The target was the macro domain-containing protein CT2219.

Target sequence: MPDNVLIHAIKADITSLTVDAIVNAANTSLLGGGGVDGAIHRAAGPKLLEACRELGGCLTGEAKITKGYRLPATFVIHTVGPVWHGGNHGEAELLASCYRNSLKLAIEHHCRTIAFPSISTGIYGYPVEQAAAIAITTVREMLADERGIEKVIFCCFSDRDLDVYQKALAAG

Starting minibinder sequence: MTYPEAKDLYSRMTQEFKVALFNFQGSFGDAVDASVNDPDAFPLDSDTALHHFRELEKAERNLREARRQYEAAKKRDGISQ

Co-folded model of the target and the binder:
Amino acid sequence: MPDNVLIHAIKADITSLTVDAIVNAANTSLLGGGGVDGAIHRAAGPKLLEACRELGGCLTGEAKITKGYRLPATFVIHTVGPVWHGGNHGEAELLASCYRNSLKLAIEHHCRTIAFPSISTGIYGYPVEQAAAIAITTVREMLADERGIEKVIFCCFSDRDLDVYQKALAAG
Amino acid sequence: MTYPEAKDLYSRMTQEFKVALFNFQGSFGDAVDASVNDPDAFPLDSDTALHHFRELEKAERNLREARRQYEAAKKRDGISQ
């Protein structure tokens, strides 16, 4: 059994991370937006938007990959999390699909390190405790017998979100 | 549509509108602000701006209709306020 994947949470600017892939919490158009999506596009430069336009959008729960352009990260994986509508519109399954599909693309592109924002917990309104539990469970399940990914970072925007992710990681 | 269903729809369309507005401001508003203060900043792409504007317009129409259905259900079921 190789392979202790290091899974941890930090508070940092995801656009500054030197990792193989960062994940973008995108909207279905892939044409930019607010929050981390806007920050990634500004830091990557205008060629990221050109590449995203050619992808033709992305369905909720799915993911697509681009180069990182001016980012320190080699790739950007764009995924579209669910908008929170109370939890009875398939949101949990769609959120898990984001993590699964992002990891699948990272593995396909030979990434060893990947960083996730807290998908859907900003303006999309997903309760952060529930989202963190799904994120951690899904990543652990996907990596149980995976050998390519060596490090997963949950990159949090706030101290509150960091505390939520650290507690959820410690609980197991 | 029942009152609980109309109330749920109104809540969901409110959230969808907030998301559409956030995306419009983050893509269009930030690009305009950057261009005003730095001519070499990423210029506004008219097709991208139009896309975000149309998504916001659609979200506003959906919210307005959802509110109309909510108020109608509230009156029909005798619910005050």

All structures and binding effects described here were predicted by computation, and none was measured.

The first mutant was V19L+H52D. In the starting binder, which served as the baseline, V19 on helix 1 lay against target V83 and Y124, while H52 on helix 2 touched target L31 and hydrogen-bonded to its backbone. When the pair was modeled, the complex was greatly destabilized. No reliable binding pose emerged, so the damage could not be traced to either substitution.

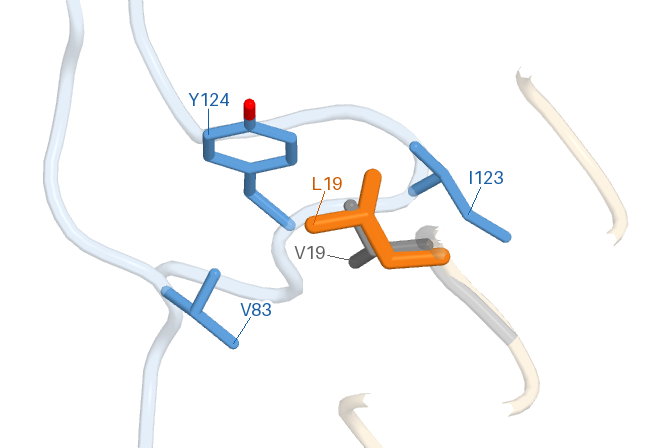
V19L is shown beside target V83, I123 and Y124, with the old side chain gray, the new one orange and target residues blue. Here and below, any dashes link polar atoms that lie close in one sampled model; the discussion ignores those that don't recur across predictions.

V19F+G26L changed the same valine along with a helix 1 glycine that grazed target G33 and G34. With both in place, predicted binding was far weaker than for the baseline. The binder's placement became uncertain, possibly because neither site had room for added bulk.

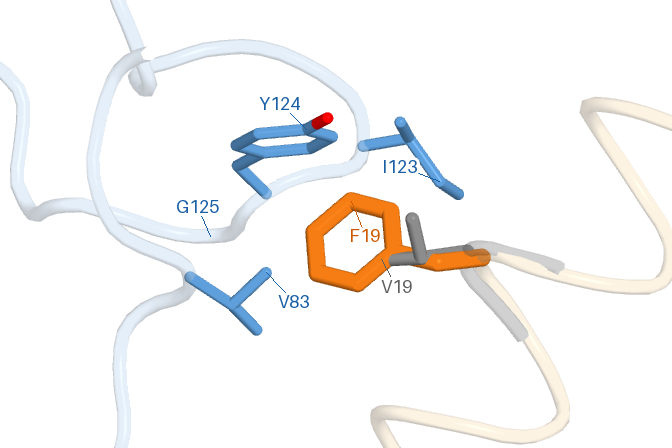
V19F is superimposed on the baseline pose, near target V83, I123, Y124 and G125.

V19L+H52N again lengthened the valine facing target V83 and Y124, and put a neutral amide in place of the histidine at target L31. The change sharply decreased predicted affinity and left no dependable pose. The negative charge of binder D52 was therefore unlikely to be the whole explanation for the first mutant.

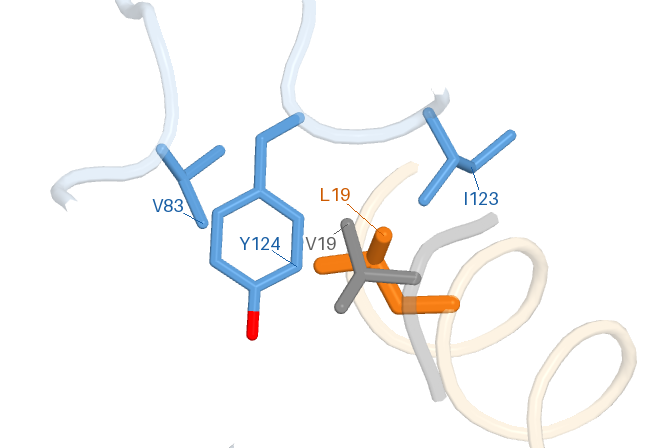
V19L is shown with target V83, I123 and Y124.

E16G+N23K altered two helix 1 residues: E16 had touched target V83 and hydrogen-bonded to target H85, and N23 had rested on target N27 and G33. This binder was predicted to fall far short of the baseline, and it could not be placed reliably. Glycine may have loosened the helix, or lysine may have fitted poorly against the target's glycine-rich loop.

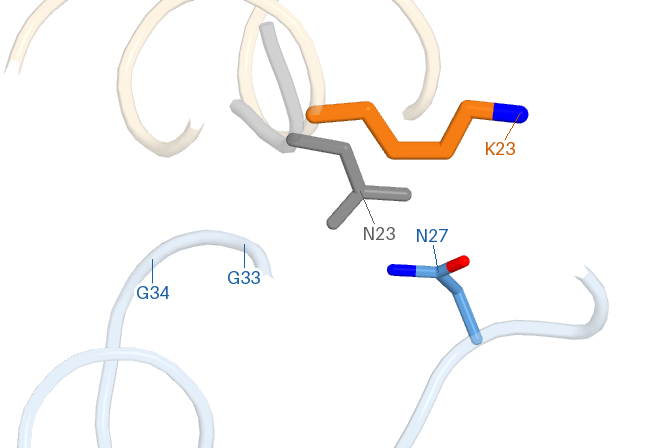
N23K is shown with target N27, G33 and G34.

K18L+V19W replaced a helix 1 lysine that only brushed target I123, together with the valine on target V83 and Y124. The modeled complex was severely destabilized, with no well-defined pose. Since the lysine had made so little contact, crowding by tryptophan seemed the likelier cause.

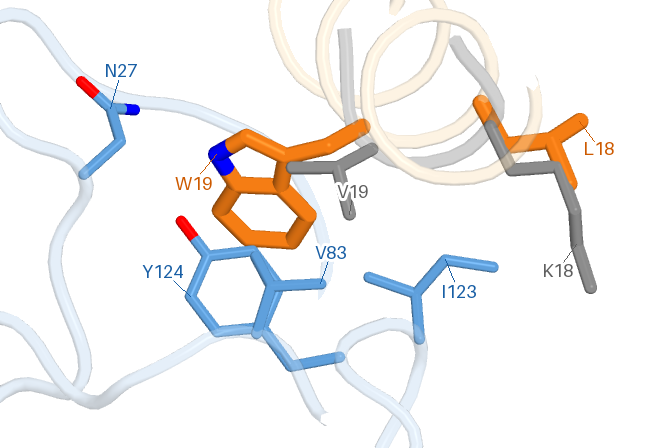
K18L+V19W is shown with target N27, V83, I123 and Y124.

N23E+T48V involved both helices. Binder N23 had touched target N27 and G33, while binder T48 had touched target L31 and hydrogen-bonded to target R53. With these substitutions, predicted binding was stronger, and the mutant became the baseline.

Binder E23 stayed on target N27 and gained a hydrogen bond to the backbone of target G34, despite the like charge of target D37 nearby. Binder V48 met target L31 and L49. A carboxylate accepting a backbone hydrogen bond and a nonpolar side chain between leucines were both plausible gains, though their shares could not be separated. Meanwhile, binder F42 left target P46, and binder H52 lost its hydrogen bond to target L31.

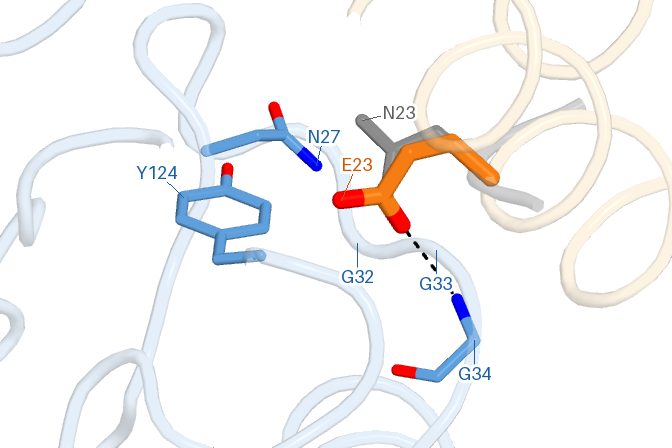
N23E is shown with target N27, G32, G33, G34 and Y124.

V19W+V48F put aromatic rings in place of two valines, the first now touching target V83, I123 and Y124, the second target L31 and L49. The change greatly lowered predicted affinity, and no trustworthy pose remained. Both patches were hydrophobic, which suggested a problem of size or shape.

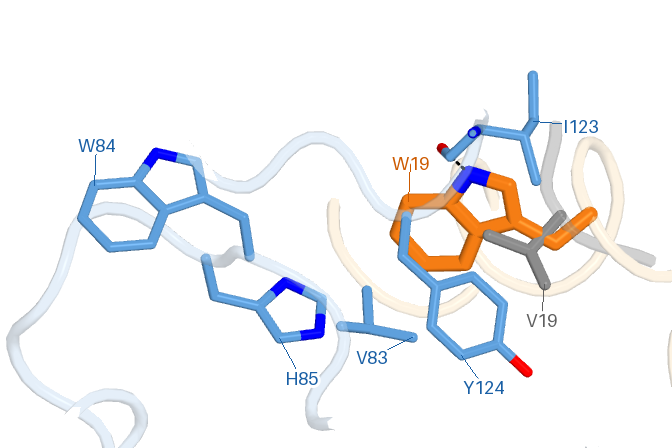
V19W is shown with target V83, W84, H85, I123 and Y124.

F22Y+S27R lay on helix 1, where F22 had covered target G34, G35 and I123, and S27 had skimmed target G33. The binder was predicted to underperform the baseline. Its Y22 kept the ring contacts and hydrogen-bonded to the backbone of target G35, and its R27 reached target G32. Binder E23 also gained contact with target G33 and a hydrogen bond to target Y124, but binder V48 lost target L49. That lost packing may have outweighed the additions.

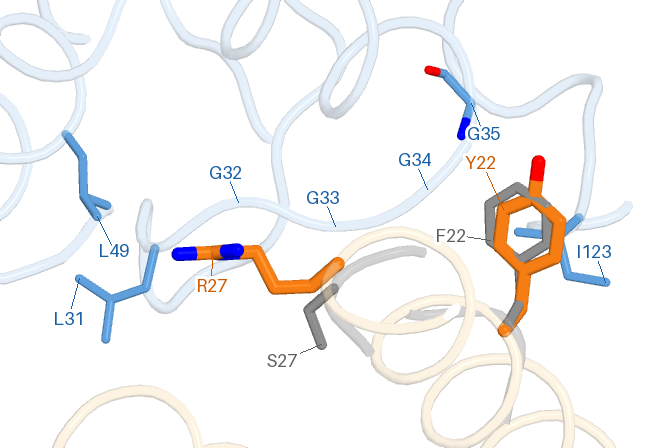
F22Y+S27R is shown with target L31, G32, G33, G34, G35, L49 and I123.

D47E+H51W lay on helix 2, where D47 had formed a salt bridge with target R53, and H51 had touched target S29 and L31. When it was modeled, the stability of the complex was essentially unaffected, and the baseline was retained. Binder E47 kept the salt bridge and reached target L31, binder W51 touched only target S29, and binder E23 slipped off target N27. Gains and losses apparently balanced.

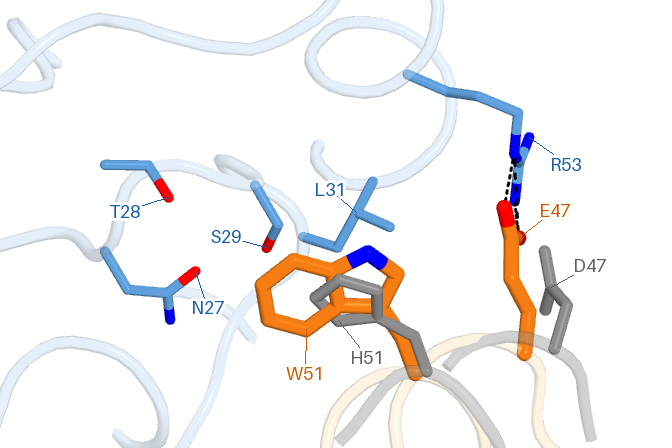
D47E+H51W is shown with target N27, T28, S29, L31 and R53.

E16R+V48L replaced the glutamate hydrogen-bonded to target H85 and the valine between target L31 and L49. With the pair in place, predicted binding was weaker than for the baseline. Binder R16 touched target V83 instead of H85, and binder L48, although larger than valine, kept only target L31. Either lost contact could have accounted for the decline.

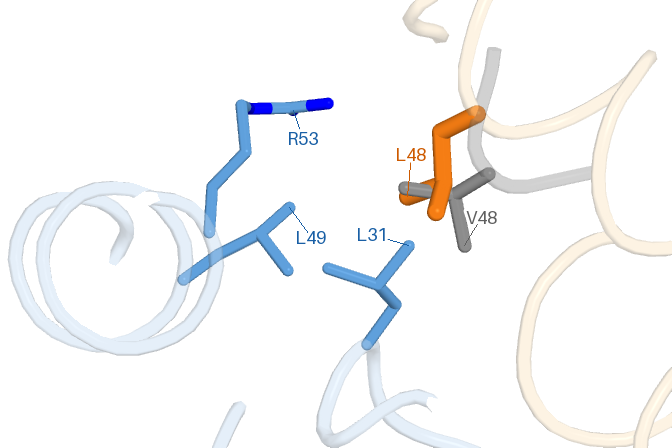
V48L is shown with target L31, L49 and R53.

R12L+F22Y changed a helix 1 arginine lying along target H85 and H89, and the phenylalanine on target G34, G35 and I123. The change decreased predicted affinity. Binder L12 retained only target H85, while binder Y22 again added a hydrogen bond to the backbone of target G35. Losing target H89 may have mattered, or the new bond may not have repaid the cost of stripping water from the hydroxyl.

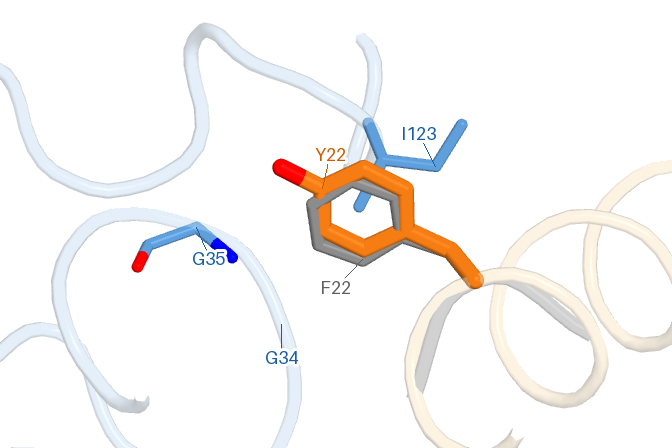
F22Y is shown with target G34, G35 and I123.

E16A+E23N removed two glutamates, one hydrogen-bonded to target H85, the other touching target N27 and bonded to the backbone of target G34. In the prediction, this binder trailed the baseline. Its A16 made no lasting contact, and its restored N23 touched only target G33. Relief from repulsion by target D37 apparently did not make up for the lost interactions.

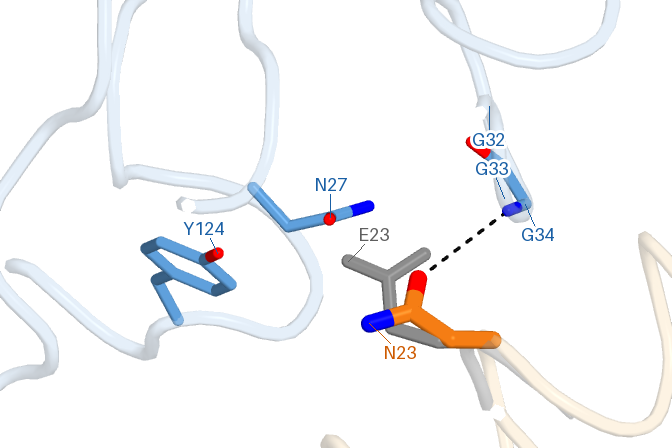
E23N is shown with target N27, G32, G33, G34 and Y124.

F22D+S27I exchanged the ring over target G34, G35 and I123 for a carboxylate, and enlarged the serine at the edge of target G33. The modeled complex was strongly destabilized and had no credible pose. Putting a charge where a flat nonpolar surface had lain was a likely cause, although the isoleucine could have contributed.

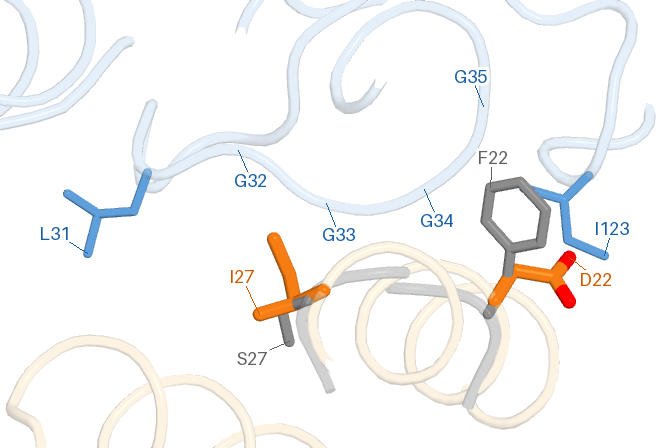
F22D+S27I is superimposed on the baseline pose, near target L31, G32, G33, G34, G35 and I123.

Q15I+F22Y altered that ring together with a helix 1 glutamine that had touched target V83 and H85 and hydrogen-bonded to the backbone of target I123 and Y124. With both present, predicted binding was weaker than for the baseline. Binder I15 kept only target H85, binder V19 lost target I123, and binder Y22 again bonded to the backbone of target G35. Isoleucine's inability to hydrogen-bond offered one explanation, but the tyrosine had now accompanied a decline with three different partners.

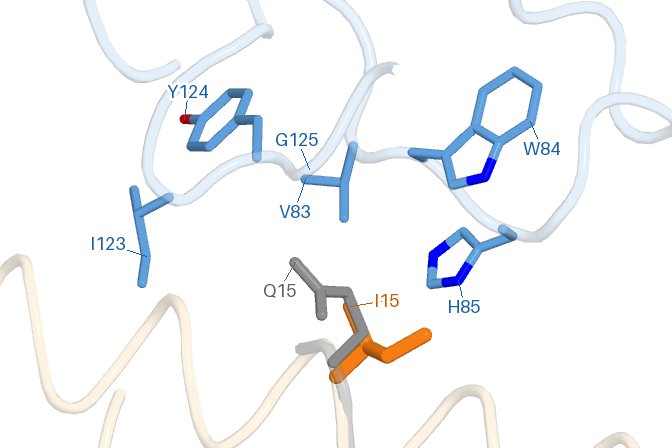
Q15I is shown with target V83, W84, H85, I123, Y124 and G125.

R12K+E16M replaced the arginine on target H85 and H89 and the glutamate bonded to target H85. The change left predicted affinity about the same and was not carried forward. Binder K12 touched only target H85, while binder M16 gave up the hydrogen bond and lay across target V83 and H85. Better packing by methionine may have offset the loss of target H89.

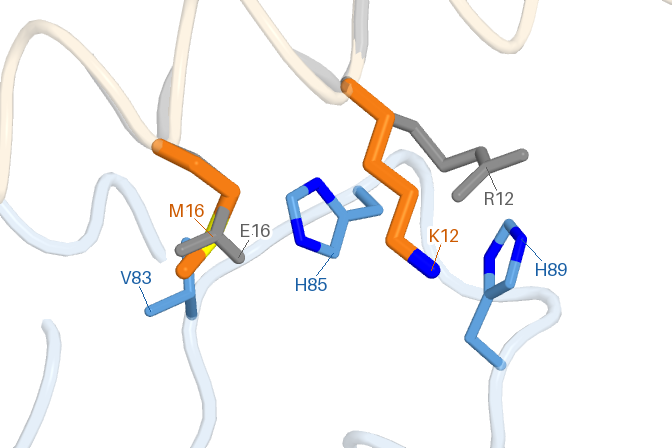
R12K+E16M is shown with target V83, H85 and H89.

E16M+E71R changed the same glutamate at target H85, along with a helix 2 glutamate that had no persistent target contact. This binder was predicted to outperform the baseline and took its place. Its M16 again covered target V83 and H85, this time with binder R12 preserved, and its R71 made no regular contact. Methionine packing was the visible explanation, but an effect of arginine on overall charge or helix stability could not be excluded.

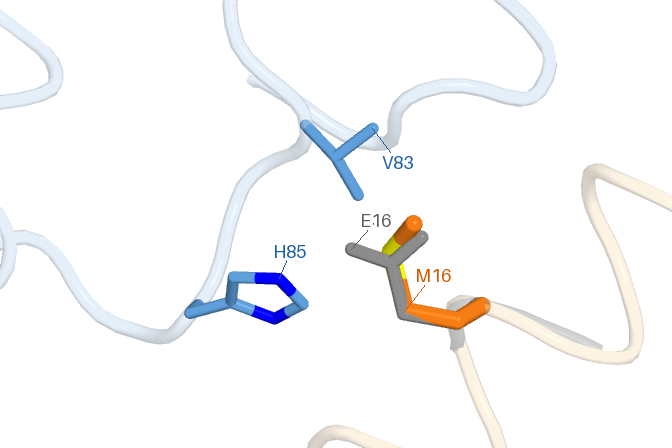
E16M is shown with target V83 and H85.

M16Q+H52Y replaced the methionine on target V83 and H85, and a histidine that now hydrogen-bonded to the backbone of target G32. When the mutant was modeled, the complex was destabilized. Binder Q16 hydrogen-bonded to target H85 but lost target V83. Binder Y52 kept the backbone bond, added hydrogen bonds to target N27 and S29, and touched target L31 and G32. Elsewhere, binder E23 bonded to target N27, and the salt bridge to target R53 passed from binder D47 to D45. The richer contacts did not explain the decline, though losing methionine may have contributed.

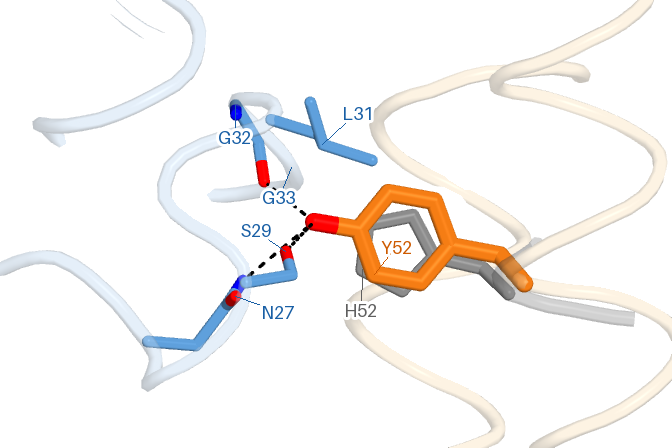
H52Y is shown with target N27, S29, L31, G32 and G33.

Q15R+D47E changed the glutamine that touched target V83 and H85 and bonded to the backbone of target I123, and the aspartate paired with target R53. With both in place, predicted binding was about the same as for the baseline, which was kept. Binder R15 preserved the packing without the hydrogen bond, binder E47 preserved the salt bridge, and binder E23 lost its contact with target N27. The glutamine's backbone bond thus appeared dispensable in this setting.

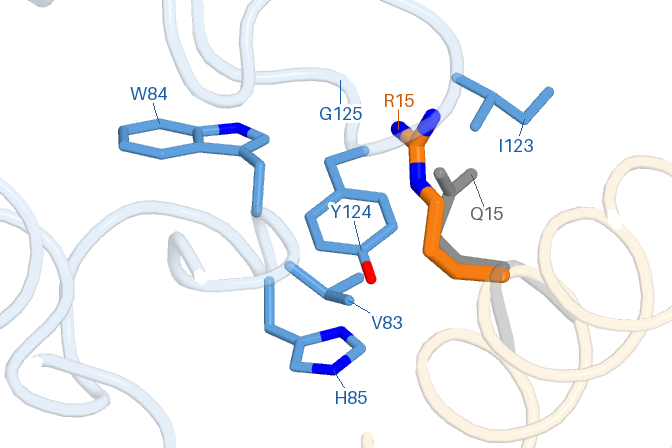
Q15R is shown with target V83, W84, H85, I123, Y124 and G125.

The best design overall carried E16M+N23E+T48V+E71R. It was predicted to bind far better than the starting minibinder, and its interface was modeled with confidence.

Final sequence: MTYPEAKDLYSRMTQMFKVALFEFQGSFGDAVDASVNDPDAFPLDSDVALHHFRELEKAERNLREARRQYRAAKKRDGISQ

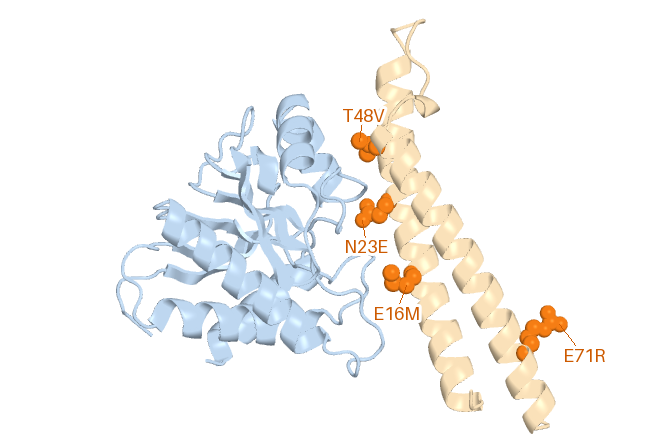
The whole final complex is shown with the target pale blue, the binder pale orange and the side chains that differ from the start as orange spheres.

The predictions favored a binder whose helix 1 fitted closely against the target's loops, although paired substitutions made each positional preference an inference. On that helix they favored a long R12 reaching target H85 and H89, glutamine or arginine at 15 and a flexible, nonpolar M16 over target V83 and H85, and a compact V19 against target V83, I123 and Y124. Farther along, the best design laid the plain aromatic ring of F22 on target G34, G35 and I123, and offered the carboxylate of E23 to the backbone of target G34. Its D30, never varied, paired with target R42.

On helix 2, the predictions favored an acid of either length at 47 for target R53, and a small hydrophobic V48 between target L31 and L49. Binder H51 lay on target S29 and L31, with tryptophan apparently tolerated there, and binder H52 bonded to the backbone of target G32. The predictions disfavored mutants that enlarged binder V19, G26, S27 or V48, put a hydroxyl or a charge at 22, stripped back the side chain at 16, or replaced H52. Added bulk or extra hydrogen bonds did not by themselves ensure stronger predicted binding.